# A nanobody against an ester cyclase

An arginine sits on a short loop between two helices of this ester cyclase, offering a binder both a charged tip and a long flank to pack against. No binder described here was made or assayed; all structures and outcomes were computed.

Target sequence: MNEPSQATATASMYKQYIACLNARAWNELSEFVAADVIHNGRPLGVDGYRAMLEENFRDIPDLHFNADLVVANESHVASRLRFDCTPVQEFLGVPVNGRRVVFHEHAFYTLREGKIAEVFSLIDKTAVEAQVRP

Starting nanobody: QVQLQESGGGLVQPGGSLRLSCAASGSFSRILLMGWYRQAPGKQREQVATITSRGYIYYADSVKGRFTISRDNAKNTVYLQMNSLKPEDTAVYYCNAMPDIDDDYMEDSWGQGTQVTVSS

Folding the sequences together gives this model.
Amino acid sequence: MNEPSQATATASMYKQYIACLNARAWNELSEFVAADVIHNGRPLGVDGYRAMLEENFRDIPDLHFNADLVVANESHVASRLRFDCTPVQEFLGVPVNGRRVVFHEHAFYTLREGKIAEVFSLIDKTAVEAQVRP
Amino acid sequence: QVQLQESGGGLVQPGGSLRLSCAASGSFSRILLMGWYRQAPGKQREQVATITSRGYIYYADSVKGRFTISRDNAKNTVYLQMNSLKPEDTAVYYCNAMPDIDDDYMEDSWGQGTQVTVSS
Repeated sequence: MNEPSQATATASMYKQYIACLNARAWNELSEFVAADVIHNGRPLGVDGYRAMLEENFRDIPDLHFNADLVVANESHVASRLRFDCTPVQEFLGVPVNGRRVVFHEHAFYTLREGKIAEVFSLIDKTAVEAQVRP
Repeated sequence: QVQLQESGGGLVQPGGSLRLSCAASGSFSRILLMGWYRQAPGKQREQVATITSRGYIYYADSVKGRFTISRDNAKNTVYLQMNSLKPEDTAVYYCNAMPDIDDDYMEDSWGQGTQVTVSS
């Protein structure tokens, strides 16, 4: 009889976090994100993290998080997220302006006490630029 | 693997009501998120209503107060009660489900869609 590995439990927590984002379940965000979370070196805290996410959904109304690769252990997650969406105005300094773009985000997450405490995120801006070039 | 079967679409007059249902079947431990999206011709798919396994509910602003989502966890079935329907609600409605991890980290499952048409 085998219990789920810590890596499996961490990956399940991460998928639940992604479901929370896709459901826009902001009142549940603190179940997954530490109160003092740091995002790309900025100490946003969970309230600032929520505000950032709410802004992303306003800028990209059809935003949907697709985690197509997840690697996890007991203290970290690495994720490749695929987006196929339509930013309504400027996105990452690129004048997308209602055009459909496909791009990826690569992110590393450090967990503390089962919650996301730090996020290092990089979005493939080059892919976005290439799709809106005249 | 999750299969989704929608039902309940159809033709209705403005102000009328329809109830959509979507049953999930297949191999999964649990379903973390179920919901409804819609797509009208020439438009992008939009999120209409979603419900998590913990009972958190989201509604698009355009349907708040008119649509009610509910979920039967024992049957793995989600429902969308659509009242006070408007011509703007005309679309194909797609069921979406996000299962928990069983084997891999696959994308959400989507139904084939059910047509809702609101016309006078």

Numbering is sequential along each chain, with no antibody scheme applied. At the start, the binder's Gln47 and Tyr58 hydrogen-bonded to that arginine, the target's Arg24, while CDR1 and CDR3 lay against the helix carrying Lys15. Mutations were all in the binder, and each round was compared with the current lead, the best design up to then.

## Round 1

Ser29 in CDR1, which had no steady contact with the target, was changed to Asn. The variant was predicted to bind more tightly and became the current lead. Asn29 stayed clear of the target too, but in CDR3, Tyr105 gained contact with the target's Ala67 and Glu107 with its Asp68. Any effect was presumably indirect.

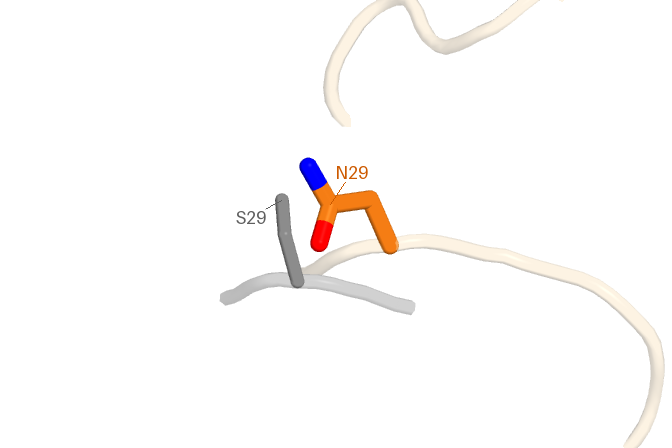
Ser29 to Asn, with no target residue close enough to draw; close-ups show the old side chain in gray, the new in orange and target residues in blue. Only one of the repeated predictions is pictured each time, with dashes for its possible hydrogen bonds; the text goes by what most predictions agree on, which may be fewer bonds.

## Round 2

Met98 in CDR3 packed on the target's Lys15, Ile18 and Ala19, and was mutated to Leu. Predicted binding was far weaker, and the model could not place the binder reliably. Branched leucine may have fitted less easily than flexible methionine in this loop as it then stood.

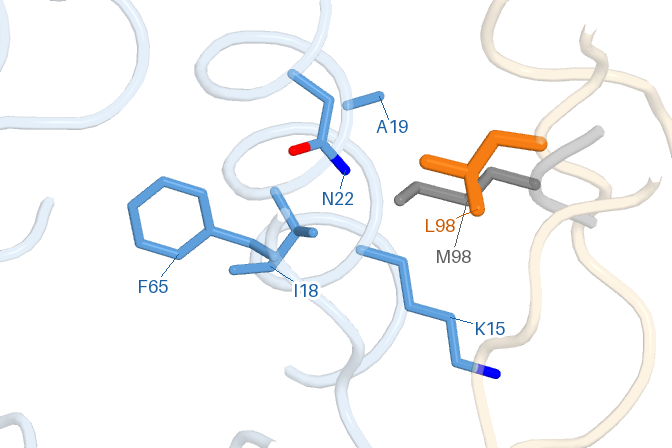
Met98 to Leu, with the target's Lys15, Ile18, Ala19 and Asn22.

## Round 3

Tyr56 to Phe in CDR2 was paired with Tyr105 to Ile. Tyr56 had packed on the target's Arg24 and Ala25 and hydrogen-bonded to the Arg24 backbone. Tyr105 had touched Lys15 and the Ala67–Val70 strand, bonding to that strand's backbone. This was a poorer predicted binder, with an uncertain pose. Both hydroxyls and one ring were gone, but neither mutation could be singled out.

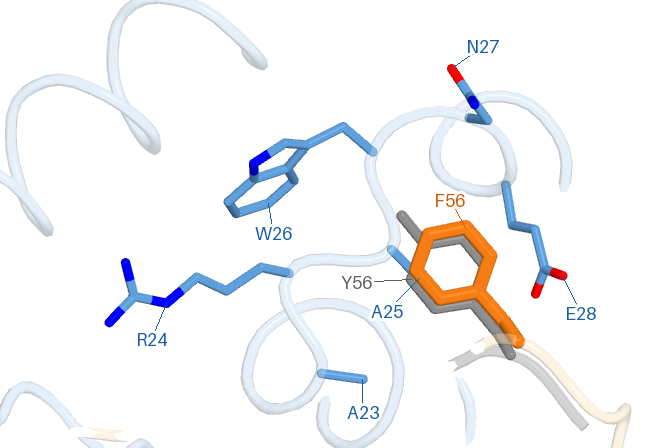
Tyr56 to Phe, beside target residues Ala23 through Glu28.

## Round 4

The mutations were Tyr58 to His in CDR2, with Asp100 to Thr and Ile101 to Leu in CDR3. The old residues had contacted the target's Arg24, Ser12 and Ala11, respectively. The design was predicted to bind much more weakly, and no dependable pose emerged. Shortening the ring beside Arg24 or removing the acid could each have contributed.

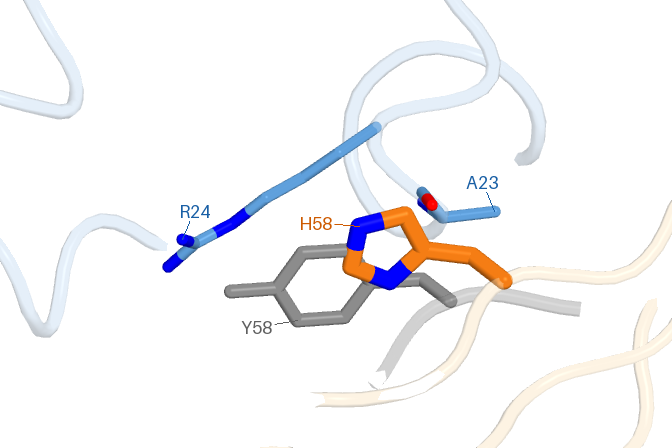
Tyr58 to His, with the target's Ala23 and Arg24.

## Round 5

Leu32 in CDR1, packed on the target's Lys15 and Gln16, became Glu, while Tyr105, lying along the Ala67–Val70 strand, became Phe. The pair made a better predicted binder and took the lead. Glu32 only grazed the helix, and Phe105 packed on Asp68, its backbone bonding to Lys15. The binder's Asp100 gained a salt bridge to Lys15, and Asp104 paired backbones with Val70. Extra negative charge near the lysine may have helped this arrangement.

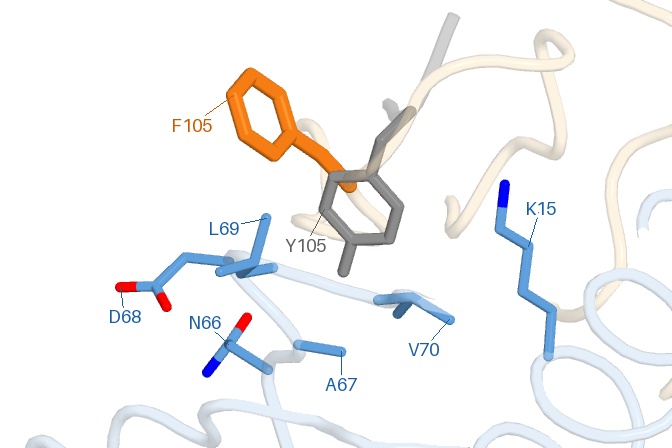
Tyr105 to Phe, with the target's Lys15 and Asn66 through Val70.

## Round 6

Tyr56, now resting on the target's Ala25 and Glu28, was replaced by Ser. Predicted binding was essentially unchanged, and the lead stayed. Ser56 hydrogen-bonded to Asn27 and Glu28, and the binder's Thr52 and Arg54 also reached Glu28. These polar contacts apparently offset the lost ring.

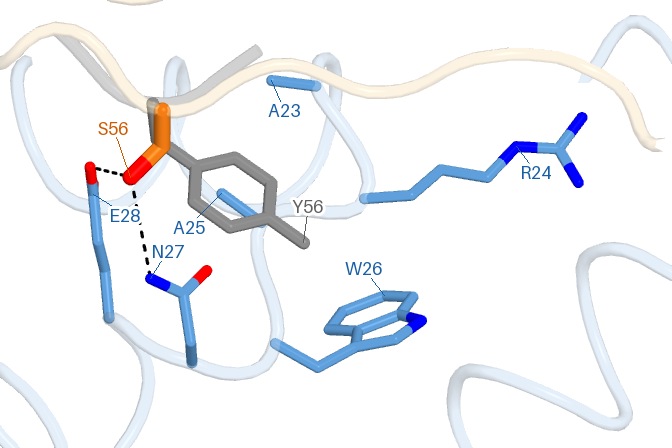
Tyr56 to Ser, beside target residues Ala23 through Glu28.

## Round 7

Phe105, which packed on the target's Asp68 and bonded through its backbone to Lys15, reverted to Tyr. The variant was predicted to bind about as well and was not kept. Tyr105 still packed on Asp68. With either ring serving, Glu32 was the likelier source of the gain in round 5.

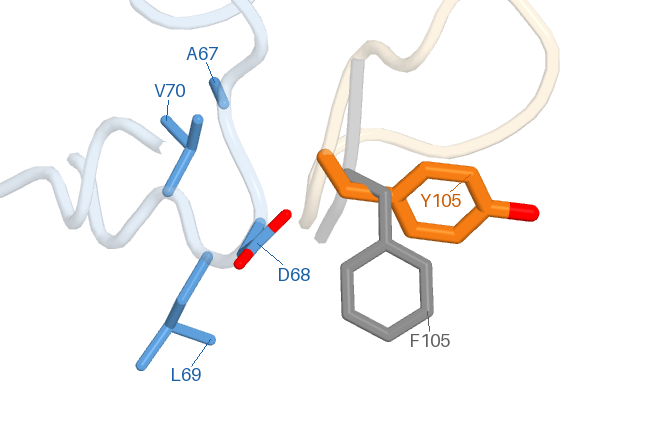
Phe105 to Tyr, with target residues Ala67 through Val70.

## Round 8

Thr52 to Ile in CDR2 came with Met106 to Pro in CDR3. Thr52 had only brushed the target's Ala19 and Ala23, whereas Met106 had packed on Lys15 and Ile18 and paired backbones with Ala67. The result was a far poorer predicted binder. Both new residues made only glancing contact, and the binder's Asp104 lost its bond to Val70. Proline lacks an amide hydrogen and plausibly disrupted the strand pairing, though it was not tried alone.

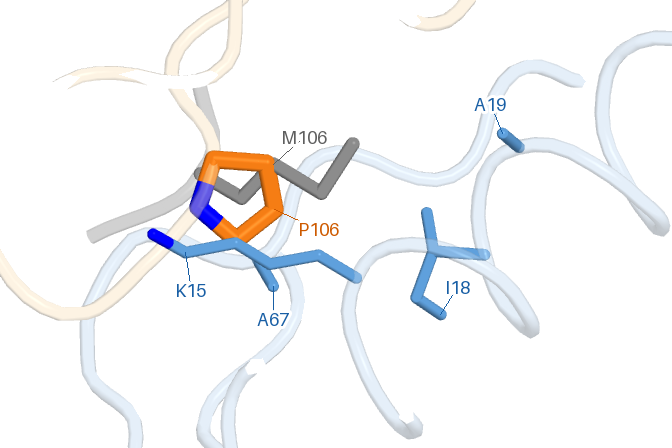
Met106 to Pro, with the target's Lys15, Ile18, Ala19 and Ala67.

## Round 9

Tyr56 to Ser and Phe105 to Tyr were combined, altering residues that packed on the target's Ala25 and Glu28, and on Asp68, respectively. This design was predicted to bind more tightly and became the current lead. Ser56, Thr52 and Arg54 again gathered around Glu28, while Tyr105 touched the target only lightly. The contacts did not explain why individually neutral mutations helped together.

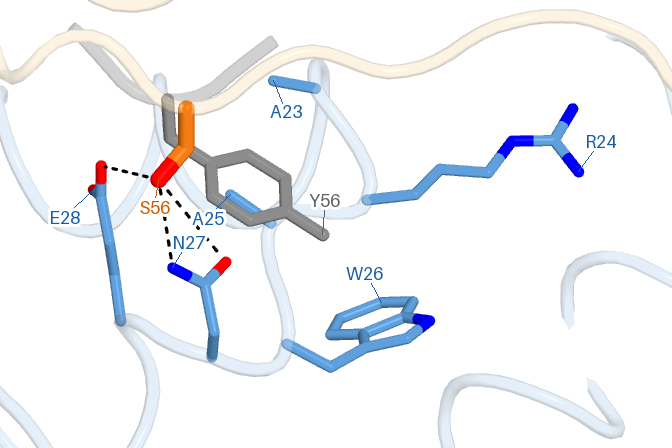
Tyr56 to Ser, with the target's Ala23 through Glu28.

## Round 10

Glu32, barely reaching the target's Gln16 and Ala19, returned to Leu, and Met98, now against Asn22, became Leu. Predicted binding weakened. Leu32 packed on Lys15, Gln16 and Ala19, and Leu98 on Ala19, but the binder's Arg54 lost its salt bridge to Glu28 and Asp100 its packing on Lys15. The added nonpolar contact seemingly did not cover those losses.

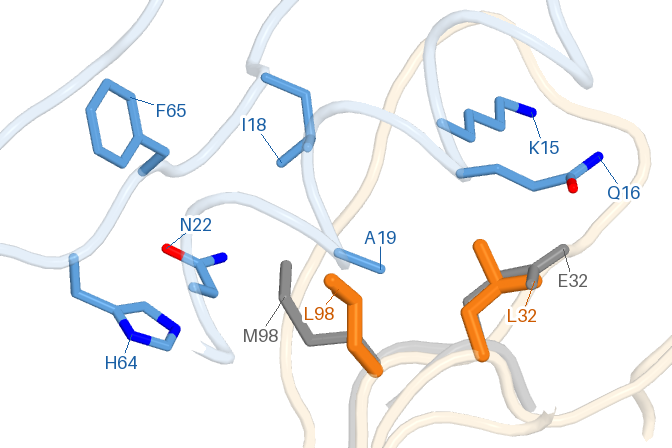
Glu32 to Leu and Met98 to Leu, with target residues including Lys15, Gln16, Ala19 and Asn22.

## Round 11

Met98 to Leu was tried alone, again replacing the side chain against the target's Asn22. The variant was predicted to bind far more weakly. Leu98 packed on Ala19 instead, a shift that seemed too small to explain the drop. By comparison, Leu32 appeared to have softened the loss in round 10.

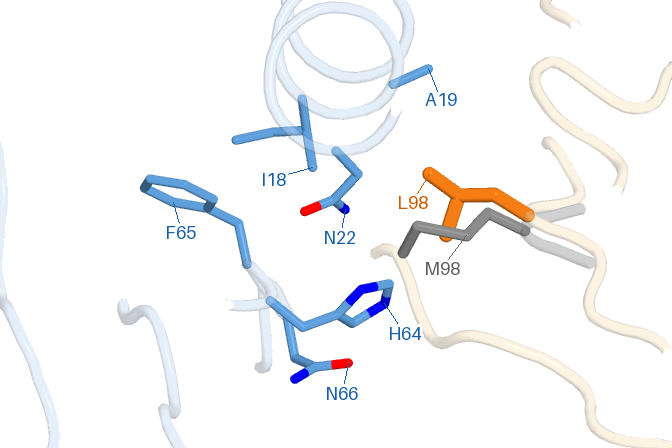
Met98 to Leu, with the target's Ile18, Ala19, Asn22 and His64 through Asn66.

## Round 12

CDR3 received Asp104 to Gln, Glu107 to Tyr and Asp108 to Thr. Asp104 had paired backbones with the target's Val70, Glu107 had sat near like-charged Asp68, and Asp108 had hydrogen-bonded to His64 and Asn66. This was a poorer predicted binder. Gln104 and Thr108 kept those bonds, and Tyr107 hardly met the target. Local contacts offered no explanation, though stripping so much negative charge may have mattered.

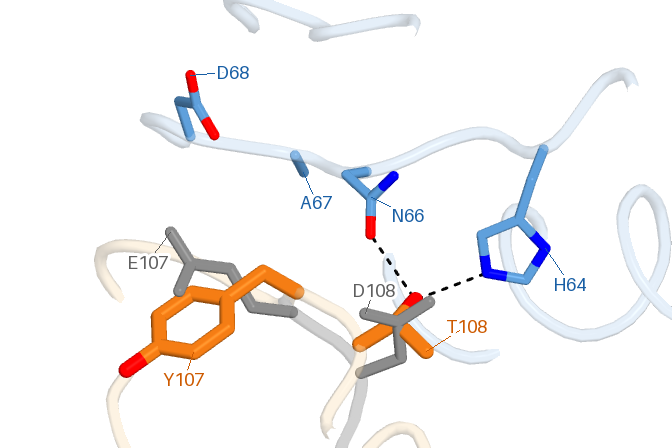
Asp108 to Thr and Glu107 to Tyr, with the target's His64, Asn66, Ala67 and Asp68.

## Round 13

Leu33 to Val in CDR1 accompanied Met98 to Leu. Both old residues had packed on the target's Asn22, and Leu33 also on Ala23. Predicted binding fell sharply. Both replacements left Asn22 and touched Ala19, and the binder's Arg30 and Tyr37 lost hydrogen bonds to Ser12 and His64. Leu98 alone had cost similarly, so valine's effect was unclear.

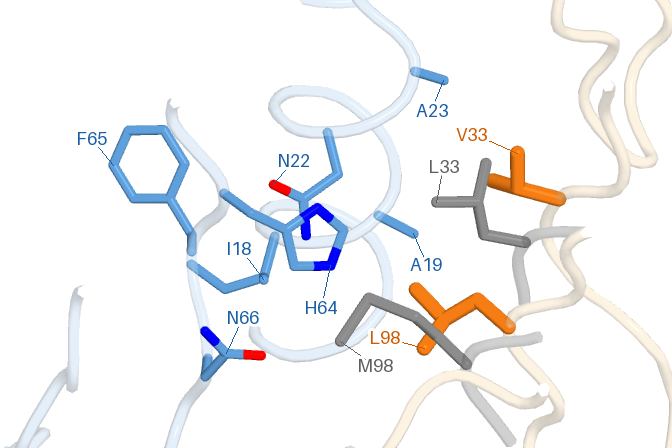
Leu33 to Val and Met98 to Leu, with target residues including Ala19, Asn22 and Ala23.

## Round 14

Asp100, salt-bridged to the target's Lys15, became Gln, and Asp104, backbone-paired with Val70, became Tyr. The design was a much poorer predicted binder and could not be positioned with confidence. Neutral glutamine cannot form that salt bridge, a plausible cause, although Tyr104 may have shared the blame.

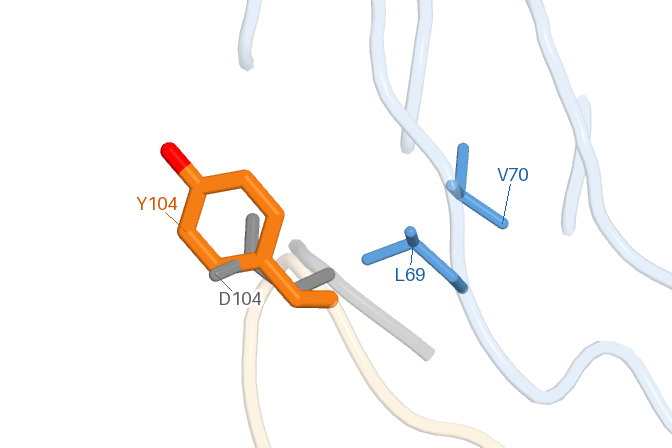
Asp104 to Tyr, with the target's Leu69 and Val70.

## Round 15

Glu32 to Leu and Met98 to Leu were joined by Pro99 to Ala. Glu32 had skimmed the target's Gln16 and Ala19, Met98 had packed on Asn22, and Pro99 had no lasting contact. The variant was predicted to bind more tightly and took the lead. Leu32 packed on Lys15, Leu98 made only faint contacts, and Ala99 made no steady one. Framework residues Tyr37 and Arg45 gained packing on the target's His64 and a salt bridge to Asp62, respectively. Only Ala99 separated this design from round 10, suggesting that a less constrained CDR3 could accommodate Leu98.

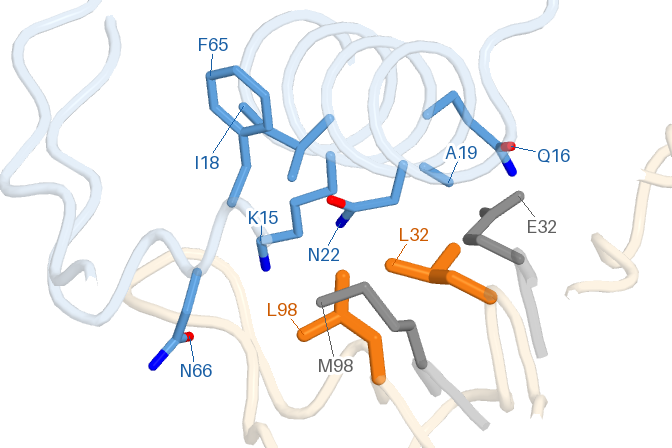
Met98 to Leu and Glu32 to Leu, with target residues including Lys15, Ile18, Asn22 and Phe65.

## Round 16

Tyr58 to Gln was paired with Asp104 to Arg. Tyr58 had packed on the target's Ala23 and Arg24 and hydrogen-bonded to the latter; Asp104 had paired backbones with Val70. Predicted binding was far weaker. Arg104 kept that pairing, but Gln58 made no hydrogen bond to Arg24, and the framework contacts from Tyr37 to His64 and Arg45 to Asp62 disappeared. Either the lost tyrosine or the reversed charge could have been responsible.

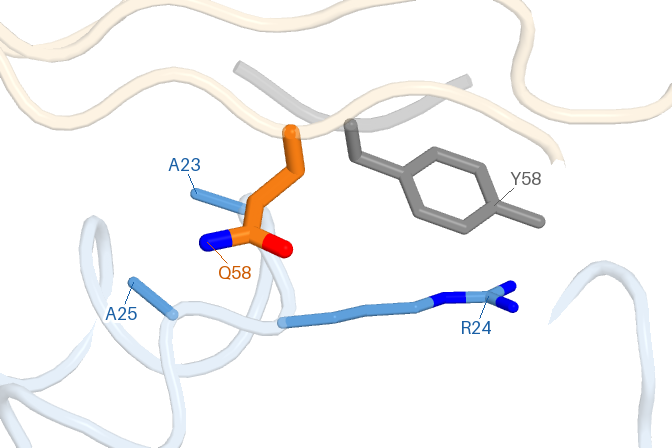
Tyr58 to Gln, with the target's Ala23, Arg24 and Ala25.

## Round 17

The mutations were Ser53 to Leu and Arg54 to Asn in CDR2, and Asp103 to Thr in CDR3. Ser53 had grazed the target's Gln16, Arg54 had salt-bridged Glu28 and Glu31, and Asp103 had hydrogen-bonded to Thr8. A far poorer predicted binder resulted. None of the replacements held a steady contact. Losing Arg54's charge was a likely contributor, but was not isolated.

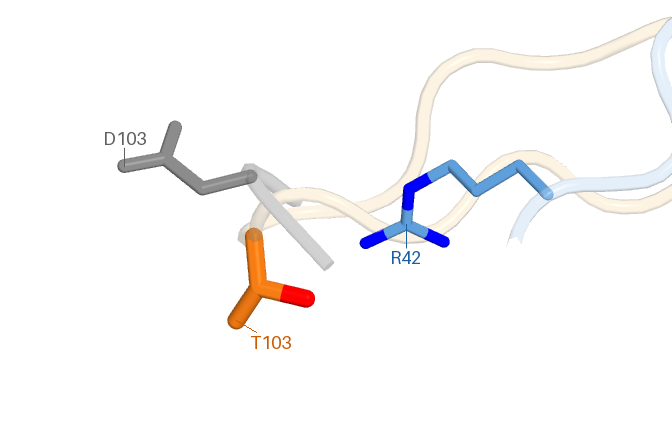
Asp103 to Thr, with the old binder laid onto the new pose and the target's Arg42 drawn.

## The final design

The round 15 design was the best overall, predicted to bind far more tightly than the start, with a confidently modelled interface. It retained Ser29 to Asn, Tyr56 to Ser, Met98 to Leu and Pro99 to Ala; positions 32 and 105 had reverted.

Final sequence: QVQLQESGGGLVQPGGSLRLSCAASGSFNRILLMGWYRQAPGKQREQVATITSRGSIYYADSVKGRFTISRDNAKNTVYLQMNSLKPEDTAVYYCNALADIDDDYMEDSWGQGTQVTVSS

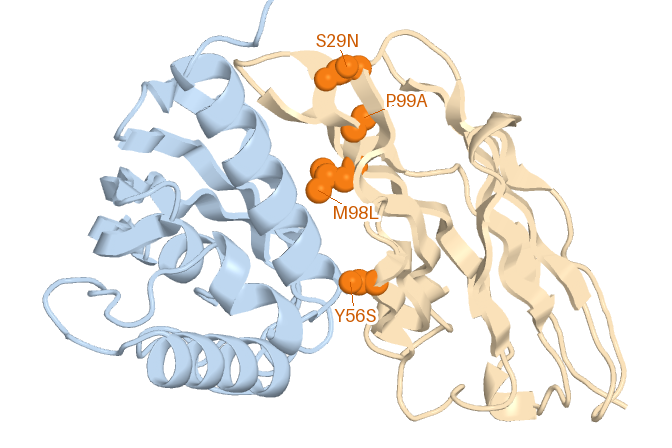
The final complex, with the target pale blue, the binder pale orange and side chains that differ from the start as orange spheres.

## What this target wants

The predictions favored an acid at binder position 100 for the target's Lys15, and arginine at 54 for Glu28 and Glu31. Tyr58 and Gln47 held the target's Arg24, while nonpolar Leu32, Leu33 and Met106 covered the Lys15 helix. Binder positions 104 and 106 paired backbones with Val70 and Ala67, and the binder's Tyr37, Arg45 and Asp108 engaged the Asp62–His64 loop.

Other preferences depended on context. Small, polar Ser56 helped alongside Tyr105, position 105 accepted either Tyr or Phe, and Glu32 served in earlier leads. Leu98 appeared in an improved design only with Ala99 and Leu32.

The predictions argued against Leu98 beside Pro99, and more tentatively against proline at 106, replacing Tyr58 or Arg54, or removing CDR3's acids. Those tentative cautions came from combined mutations, so the individual costs remained unknown.